A phenylalanine on a strand of the target, an HTH LytTR-type domain-containing protein from an unclassified Flavihumibacter, offered its aromatic ring to a 116-residue nanobody. The site around it mixed leucines with charged and polar side chains.

Target sequence: MSTPYYFYRNNGFLMQMHIDVIALLEVNKNYVRFFTKHGQVDIRTTLENALAQLPKNHFIQVHRSYAVPFNQIDRIGKDSLFIFADPNLEIPISRKYYKELLKHIKIIGPDLLEPDQTDENIEL

Starting nanobody: QVQLQESGGGLVQAGGSLRLSCAASGNIKNIFFMGWYRQAPGKEREFVAGIFVGGINYADSVKGRFTISRDNAKNTVYLQMNSLKPEDTAVYYCAAQKLGSTPLYWGQGTQVTVSS

Folding the sequences together gives this model.
Amino acid sequence: MSTPYYFYRNNGFLMQMHIDVIALLEVNKNYVRFFTKHGQVDIRTTLENALAQLPKNHFIQVHRSYAVPFNQIDRIGKDSLFIFADPNLEIPISRKYYKELLKHIKIIGPDLLEPDQTDENIEL
Amino acid sequence: QVQLQESGGGLVQAGGSLRLSCAASGNIKNIFFMGWYRQAPGKEREFVAGIFVGGINYADSVKGRFTISRDNAKNTVYLQMNSLKPEDTAVYYCAAQKLGSTPLYWGQGTQVTVSS
């Protein structure tokens, strides 16, 4: 599957953005901040519009202000997640988005049908 | 509030080396950027090197001579400056930025003077 080429406006140029280097999206007022291994880029748009333009099913919104690529999700906790690109960052997950996140991931493990689950990473 | 404390500046002869340190303290959760800027007399403050989410970037003028690193356990960033030139003379400032925050946090600066 080919990935569309993406460009953004910067200093009188259209600059190419490679989608595979994006680690995190953050709402910053009227901008979405794209965190990449080459630095951050602020693009004047909404998170909703940015996600609509990015490849379908590569990114998921986890908070009103945050989206992450699926391949960056290292650990998912009750109220936050961590990304591979920077283990010091703890990205908040709101309850609305947590339920949606669980629908899009596959969980391998024992058949733990008891609701009194002791594994807190699964039960929230 | 993040507090940044630089150290390691001083006087050195051209061709010499210095190592700067910057320790972050206070509310240090979710710092996504730590880096170095410098300001020479009569000039604008300019980017030198920084650690971003998953990567490192250098100003062209210091590539190959300076190396930035971070000790996450100590919340400290280092700038190893090799092959120093008189043009590297400046006040060096540590900077940091947190998720959910727009302004950079700044240290007080440390003087680096490279003599001929």

All structures and changes in binding described here were computed, and none was checked by experiment. Numbering runs sequentially along each chain rather than following an antibody scheme.

That phenylalanine, target F35, initially met all three binding loops, through F32 in CDR1, V53 in CDR2 and L99 in CDR3. Each variant was built on the best design so far, called the working design.

The first variant changed N to T at position 30, F to K at position 32 and G to A at position 55. Binder N30 had hydrogen-bonded to the target's E90 backbone, F32 had rested on target F35, Q40 and L89, and G55 had grazed target K37. The resulting nanobody was predicted to bind more tightly and became the working design. Its K32 kept F35 and L89 and formed a salt bridge with target E26, despite the nearby positive charge of target R33. Binder A55 settled against K37, T30 made little contact, and framework R70 paired with target D86. The new charge pairs may have helped, although no edit was isolated.

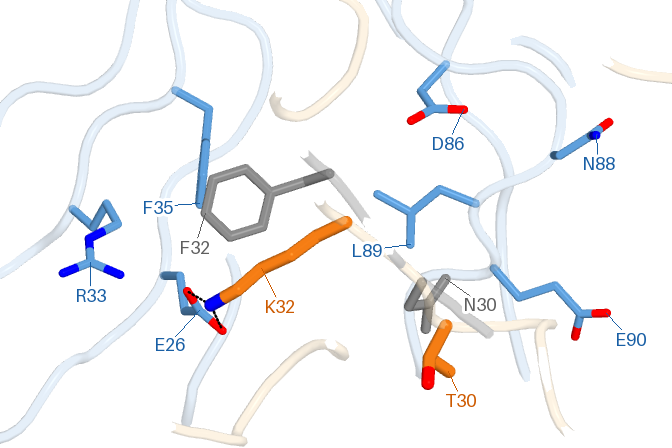
F to K at position 32 and N to T at position 30 near target E26, R33, F35 and E90, with old side chains gray, new ones orange and target residues blue. These views use one predicted model apiece and draw its polar contacts as dashes; the text goes by what most predictions agree on, which may be fewer bonds.

The next variant changed T to S at position 30, K to Y at position 32 and A to G at position 55, where the old residues had brushed target L89 and E90, paired with E26 and leaned on K37, respectively. It fell far short of the working design in predicted binding. Binder Y32 lay against target F35 and hydrogen-bonded to Q40, but the salt bridge and K37 packing were gone, suggesting that an aromatic ring could not compensate.

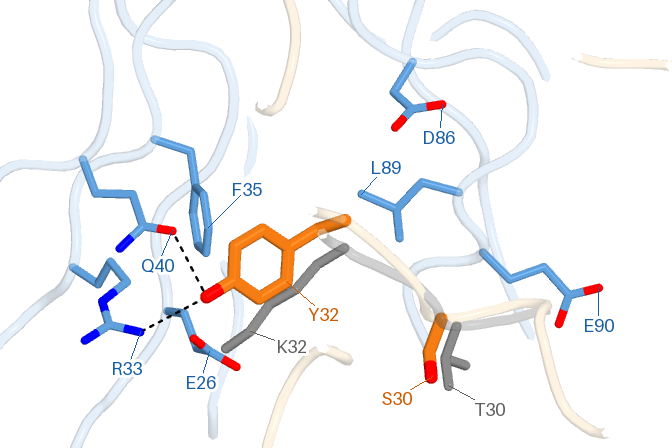
K to Y at position 32 and T to S at position 30 near target E26, F35, Q40 and L89.

T to I at position 30 was then paired with V to Y at position 53. Binder T30 had made only glancing contact, whereas V53 had nestled among target L24, F35 and L89. These edits sharply reduced predicted binding. No reliable pose emerged, though tyrosine may have been too large for the valine's place.

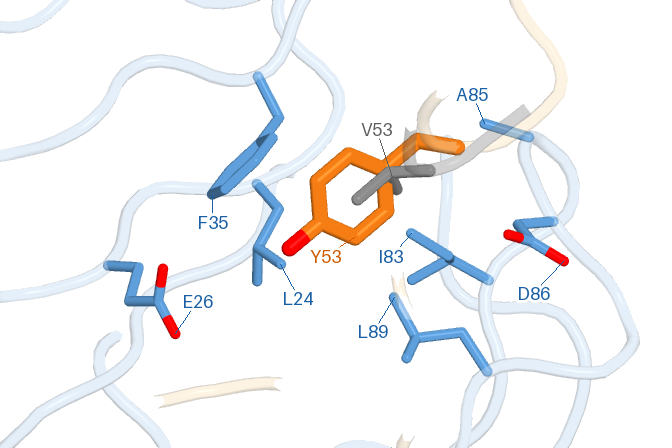
V to Y at position 53 near target L24, F35 and L89.

Another variant changed K to T at position 29, I to L at position 31 and V to T at position 53. Binder K29 had shared a backbone hydrogen bond with target E90, I31 had skimmed target D86 and L89, and V53 had occupied its hydrophobic patch. The modelled hold was much weaker, and the pose was uncertain. Threonine is about the size of valine, so a hydroxyl among nonpolar groups was one possible cost.

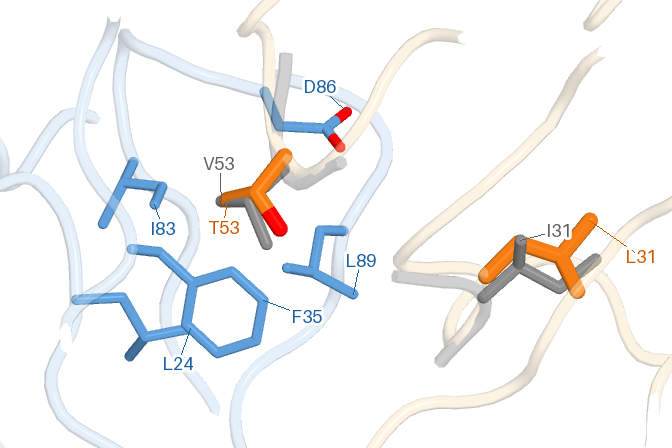
V to T at position 53 and I to L at position 31 near target L24, F35, D86 and L89.

Next came T to R at position 30, V to D at position 53 and G to F at position 54. Beside the well-packed valine, binder G54 had lightly touched target A85 and D86, while T30 had brushed target L89 and E90. Grafting on these edits greatly loosened the predicted grip. The contacts could not be assigned, but burying aspartate would be expected to strip water from a charge without supplying a partner.

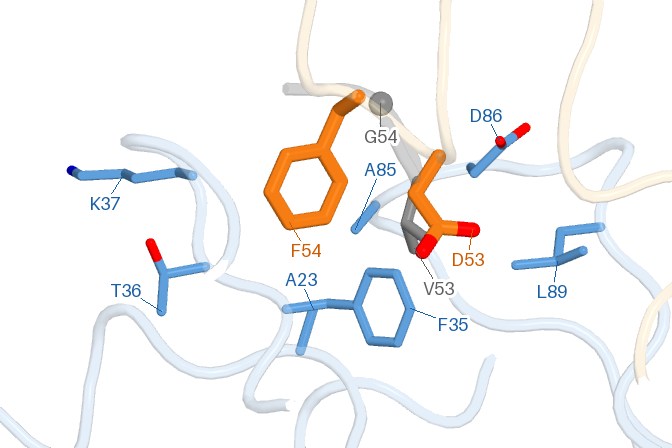
V to D at position 53 and G to F at position 54 near target F35, A85, D86 and L89.

I to V at position 31, K to N at position 32 and V to F at position 53 replaced a marginal contact, the partner of target E26 and the valine against target F35. Computed engagement waned steeply, leaving no dependable pose. Loss of the positive charge and crowding by the larger ring were both plausible causes.

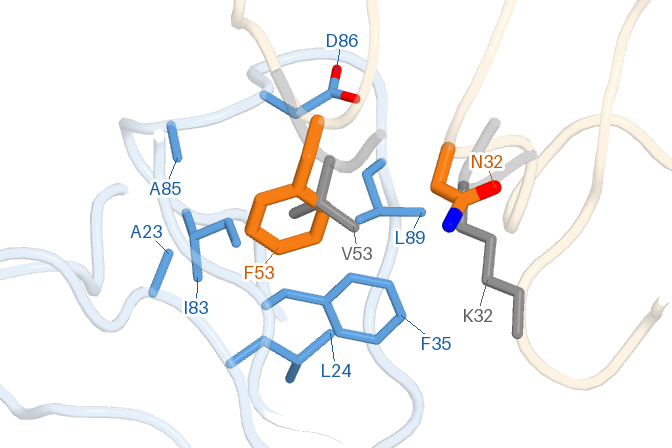
V to F at position 53 and K to N at position 32 near target L24, F35 and L89.

A further variant changed K to Y at position 29, K to V at position 32 and F to Y at position 52. The lysines had met target E90 and E26, and the phenylalanine had grazed target Q40. The result was predicted to be a far looser binder. Its Y29 preserved the backbone bond and Y52 reached Q40, but V32 kept only target F35, and V53 lost target L24. The missing salt bridge was again a likely contributor.

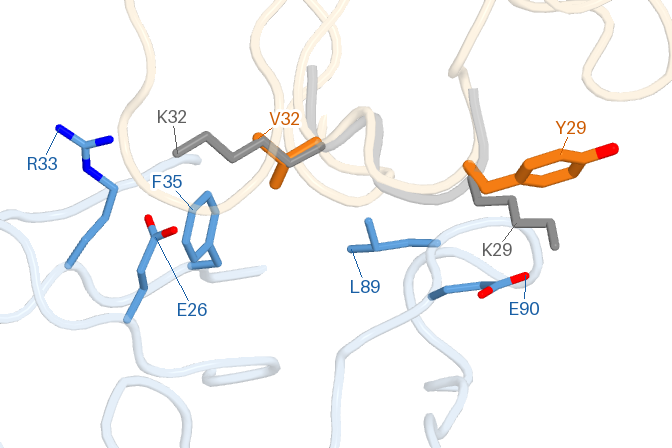
K to V at position 32 and K to Y at position 29 near target E26, F35 and E90.

F to L at position 52, I to L at position 56 and T to D at position 102 followed. Of the old residues, only F52 had reached the target, faintly, at Q40. This variant outperformed the working design in predicted binding, and all three edits were kept. Binder L52 now pressed on target F35, and the G54 backbone hydrogen-bonded to target D86. Neither L56 nor D102 made a lasting contact, so a better fit around position 52 was a reasonable but unproven explanation.

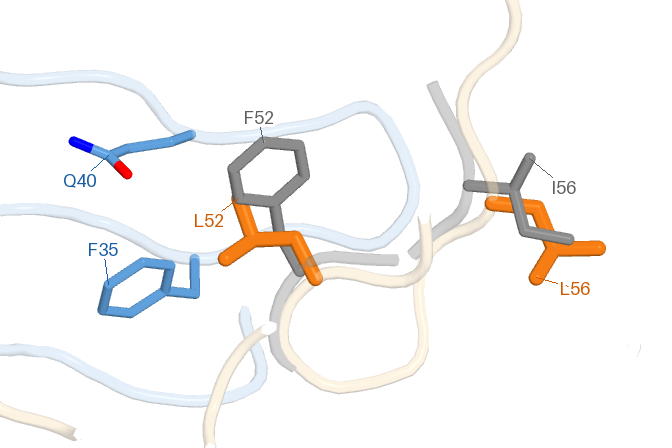
F to L at position 52 and I to L at position 56, with target F35 and Q40.

The next edits were N to L at position 57, which had just reached target H38, and P to D at position 103, which had no stable partner. Together they boosted predicted binding and joined the working design. Binder L57 lay on target G39, while D103 remained unengaged. Glycine leaves its backbone accessible, and leucine may have covered that surface better than asparagine.

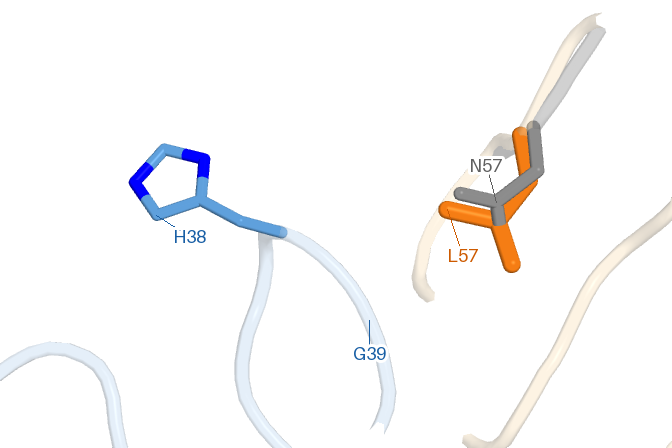
N to L at position 57 beside target H38 and G39.

L to N at position 52, A to G at position 55 and L to F at position 99 were tried together. By now, position 52 contacted target F35 and Q40, position 55 target K37, and position 99 target Y66, L89 and I91. The variant's hold was predicted to be much weaker. Without a trustworthy pose, lost nonpolar contact in CDR2 could not be distinguished from crowding in CDR3.

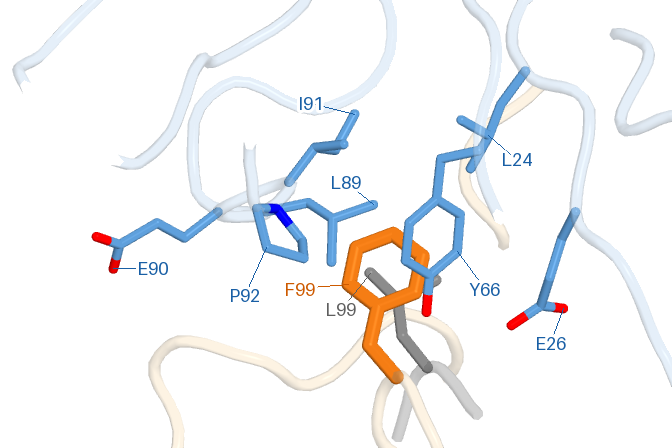
L to F at position 99 near target Y66, L89 and I91.

L to P at position 52 and L to N at position 57 replaced the leucine on target F35 and Q40 and the one on target G39. Introducing them loosened the modelled grip. Binder P52 retained only F35, N57 made scant contact, and V53 lost target L24. The reduced packing apparently outweighed a new hydrogen bond from the binder's G100 backbone to target Y66.

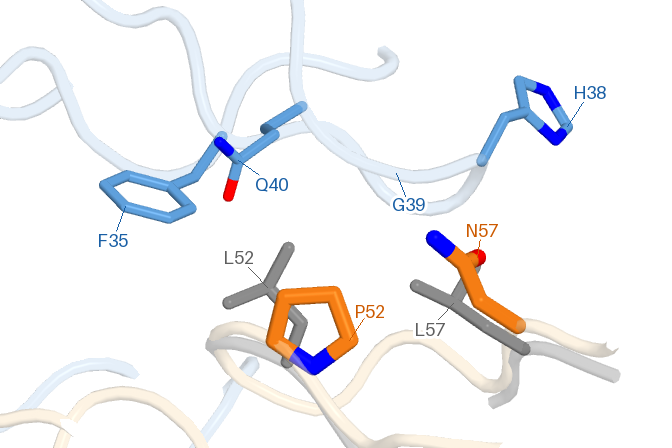
L to P at position 52 and L to N at position 57 near target F35, G39 and Q40.

Another variant changed L to F at position 57, G to R at position 100 and D to Y at position 102. Binder L57 had covered target G39, the G100 backbone had bonded to target E26, and D102 had by this stage acquired a salt bridge with target R33. Predicted engagement fell sharply. Binder F57 touched target H38 and G39, and Y102 hydrogen-bonded to target N28, but the salt bridge vanished and R100 approached target R64. Poorer charge matching probably outweighed the added contacts.

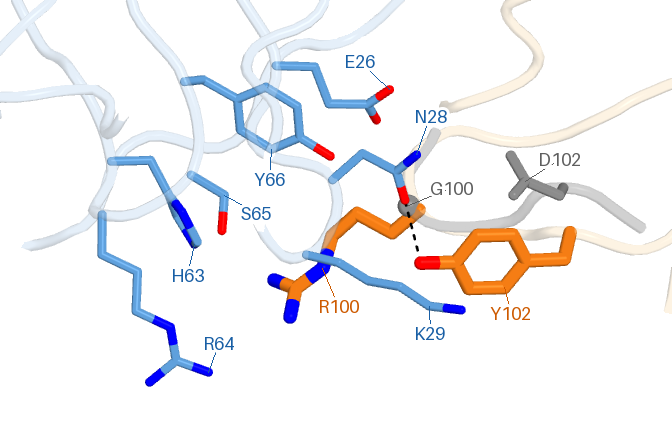
G to R at position 100 and D to Y at position 102 near target E26, N28, R64 and Y66.

L to Y at position 57 and L to Y at position 99 altered the residues facing target G39 and the target's Y66, L89 and I91 cluster. The resulting nanobody was computed to bind far more loosely. The tyrosines hydrogen-bonded to the target backbone at Q40 and E90, respectively, and Y99 exchanged target I91 for P92. Such bonds largely replace bonds to water, so they may not have repaid a poorer fit.

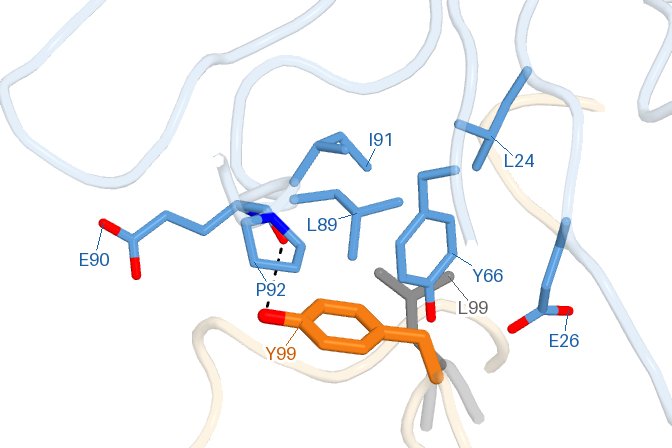
L to Y at position 99 near target Y66, E90, I91 and P92.

K to P at position 29 and G to L at position 100 changed residues whose backbones had bonded to target E90 and E26. This variant underperformed the working design in predicted binding. Both bonds survived, and binder L100 added packing against target E26, S65 and Y66, but L99 lost target I91. The new bulk may have displaced its neighbor, although proline could also have contributed.

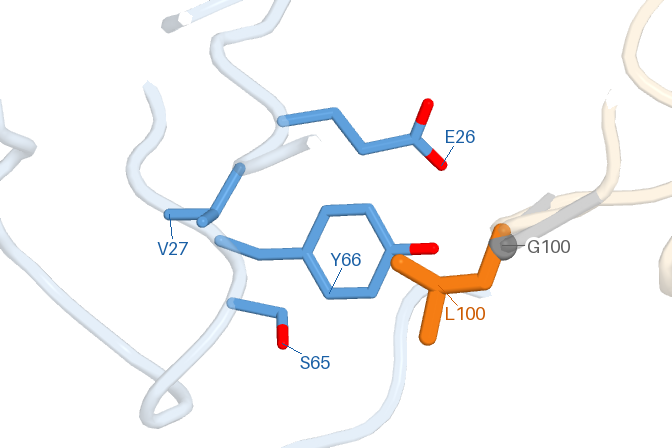
G to L at position 100 near target E26, S65 and Y66.

Next were K to Y at position 29, L to N at position 99 and G to H at position 100, previously in contact with the target's E90, Y66 cluster and E26, respectively. These edits greatly reduced predicted binding, and no convincing pose was found. Putting a polar amide in place of a well-packed leucine was one likely penalty.

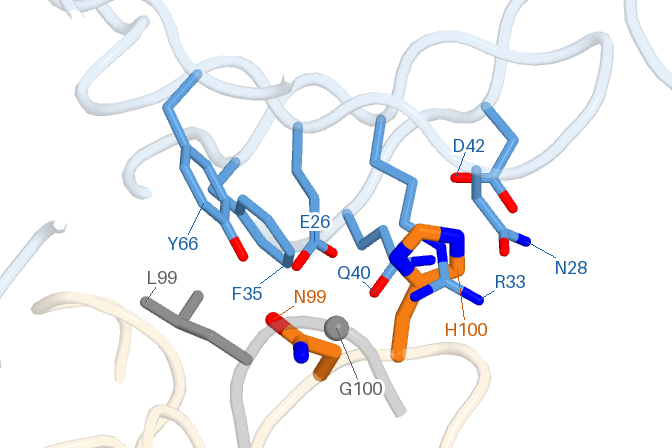
L to N at position 99 and G to H at position 100, laid onto the earlier design's pose near target E26, R33, F35 and Y66.

L to Q at position 57 and L to A at position 99 again replaced the leucines on target G39 and the Y66 cluster. The computed hold was weaker. Binder Q57 only skimmed target H38 and G39, and A99 scarcely reached target E26 and Y66, consistent with a loss of nonpolar packing at both places.

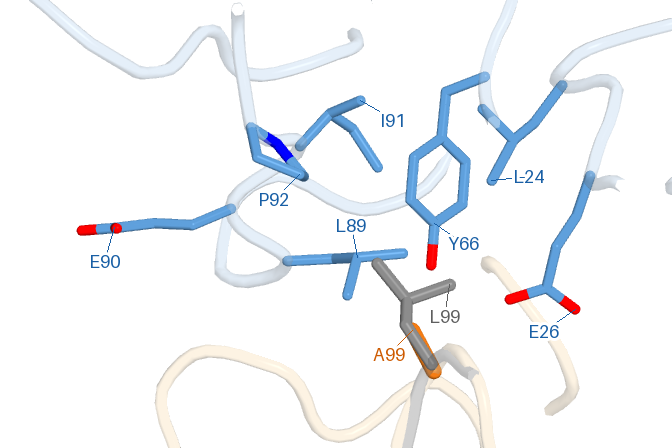
L to A at position 99 near target E26, Y66, L89 and I91.

L to N at position 52 was combined with A to E at position 55. The leucine had rested on target F35 and Q40, and the alanine on target K37. Adding these edits loosened the predicted grip considerably. Yet binder N52 kept F35 and hydrogen-bonded to Q40, while E55 met target K37 and H38 and bonded to the G39 backbone. The contacts did not explain the loss, though removing water from polar groups may have been costly.

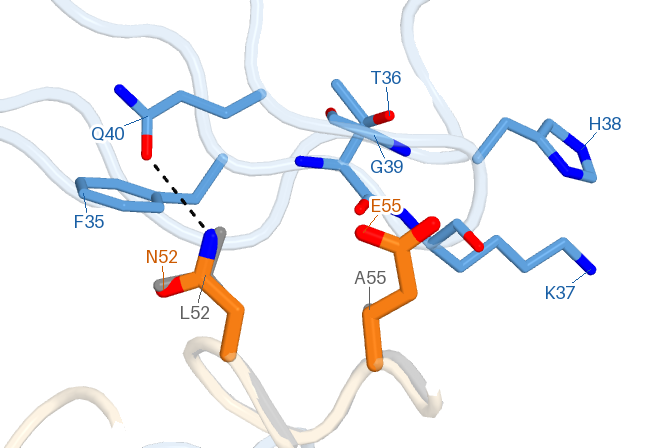
A to E at position 55 and L to N at position 52 near target F35, K37, G39 and Q40.

L to M at position 52 and A to K at position 55 altered the same contacts with target F35, Q40 and K37. Modelled engagement waned. Binder M52 retained only F35, K55 touched target H38 and bonded to the K37 backbone, and K32 shifted from target F35 to L89. Disturbed packing around F35 may have outweighed the new bond.

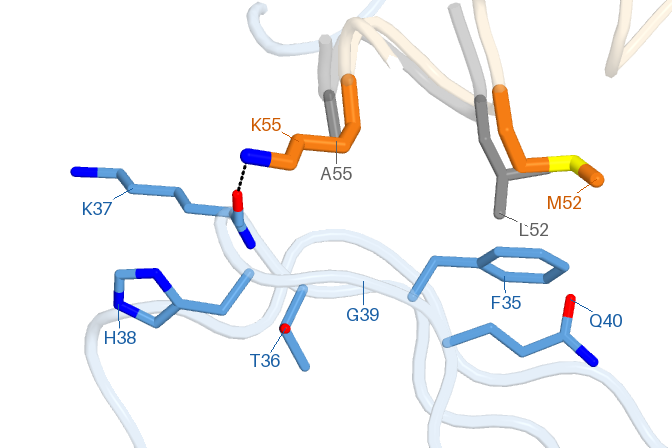
A to K at position 55 and L to M at position 52 near target F35, K37, H38 and Q40.

The best design overall was therefore the ninth variant, predicted to bind far better than the starting nanobody. It carried T30, K32, L52, A55, L56, L57, D102 and D103.

Final sequence: QVQLQESGGGLVQAGGSLRLSCAASGNIKTIKFMGWYRQAPGKEREFVAGILVGALLYADSVKGRFTISRDNAKNTVYLQMNSLKPEDTAVYYCAAQKLGSDDLYWGQGTQVTVSS

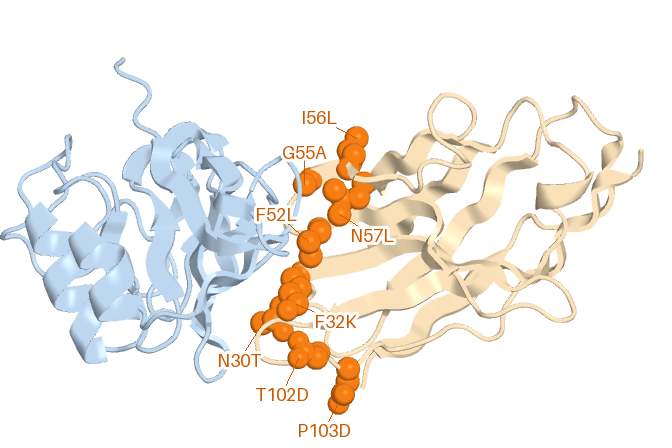
The whole final complex, with the target pale blue, the binder pale orange and side chains that differ from the start as orange spheres.

For this target, the predictions favored aliphatic side chains of modest size: V53 against target L24, F35 and L89, L52 against target F35 and Q40, and L99 against target Y66, L89 and I91. Binder A55 and L57 extended that surface over target K37 and G39. The favored charges were complementary, with binder K32 opposite target E26, D102 opposite target R33 and R70 opposite target D86. Backbone hydrogen bonds from binder positions 29, 54 and 100, and framework bonds to target N88, completed the interface.

The predictions disfavored variants with aromatic or polar residues at positions 53 and 99, polar replacements at 52, charges at 55, bulk at 100 or loss of the lysine at 32. Because edits always came in groups, these preferences remained inferences, but extra hydrogen bonds repeatedly failed to rescue predicted binding when a fitted leucine or a salt bridge had been given up.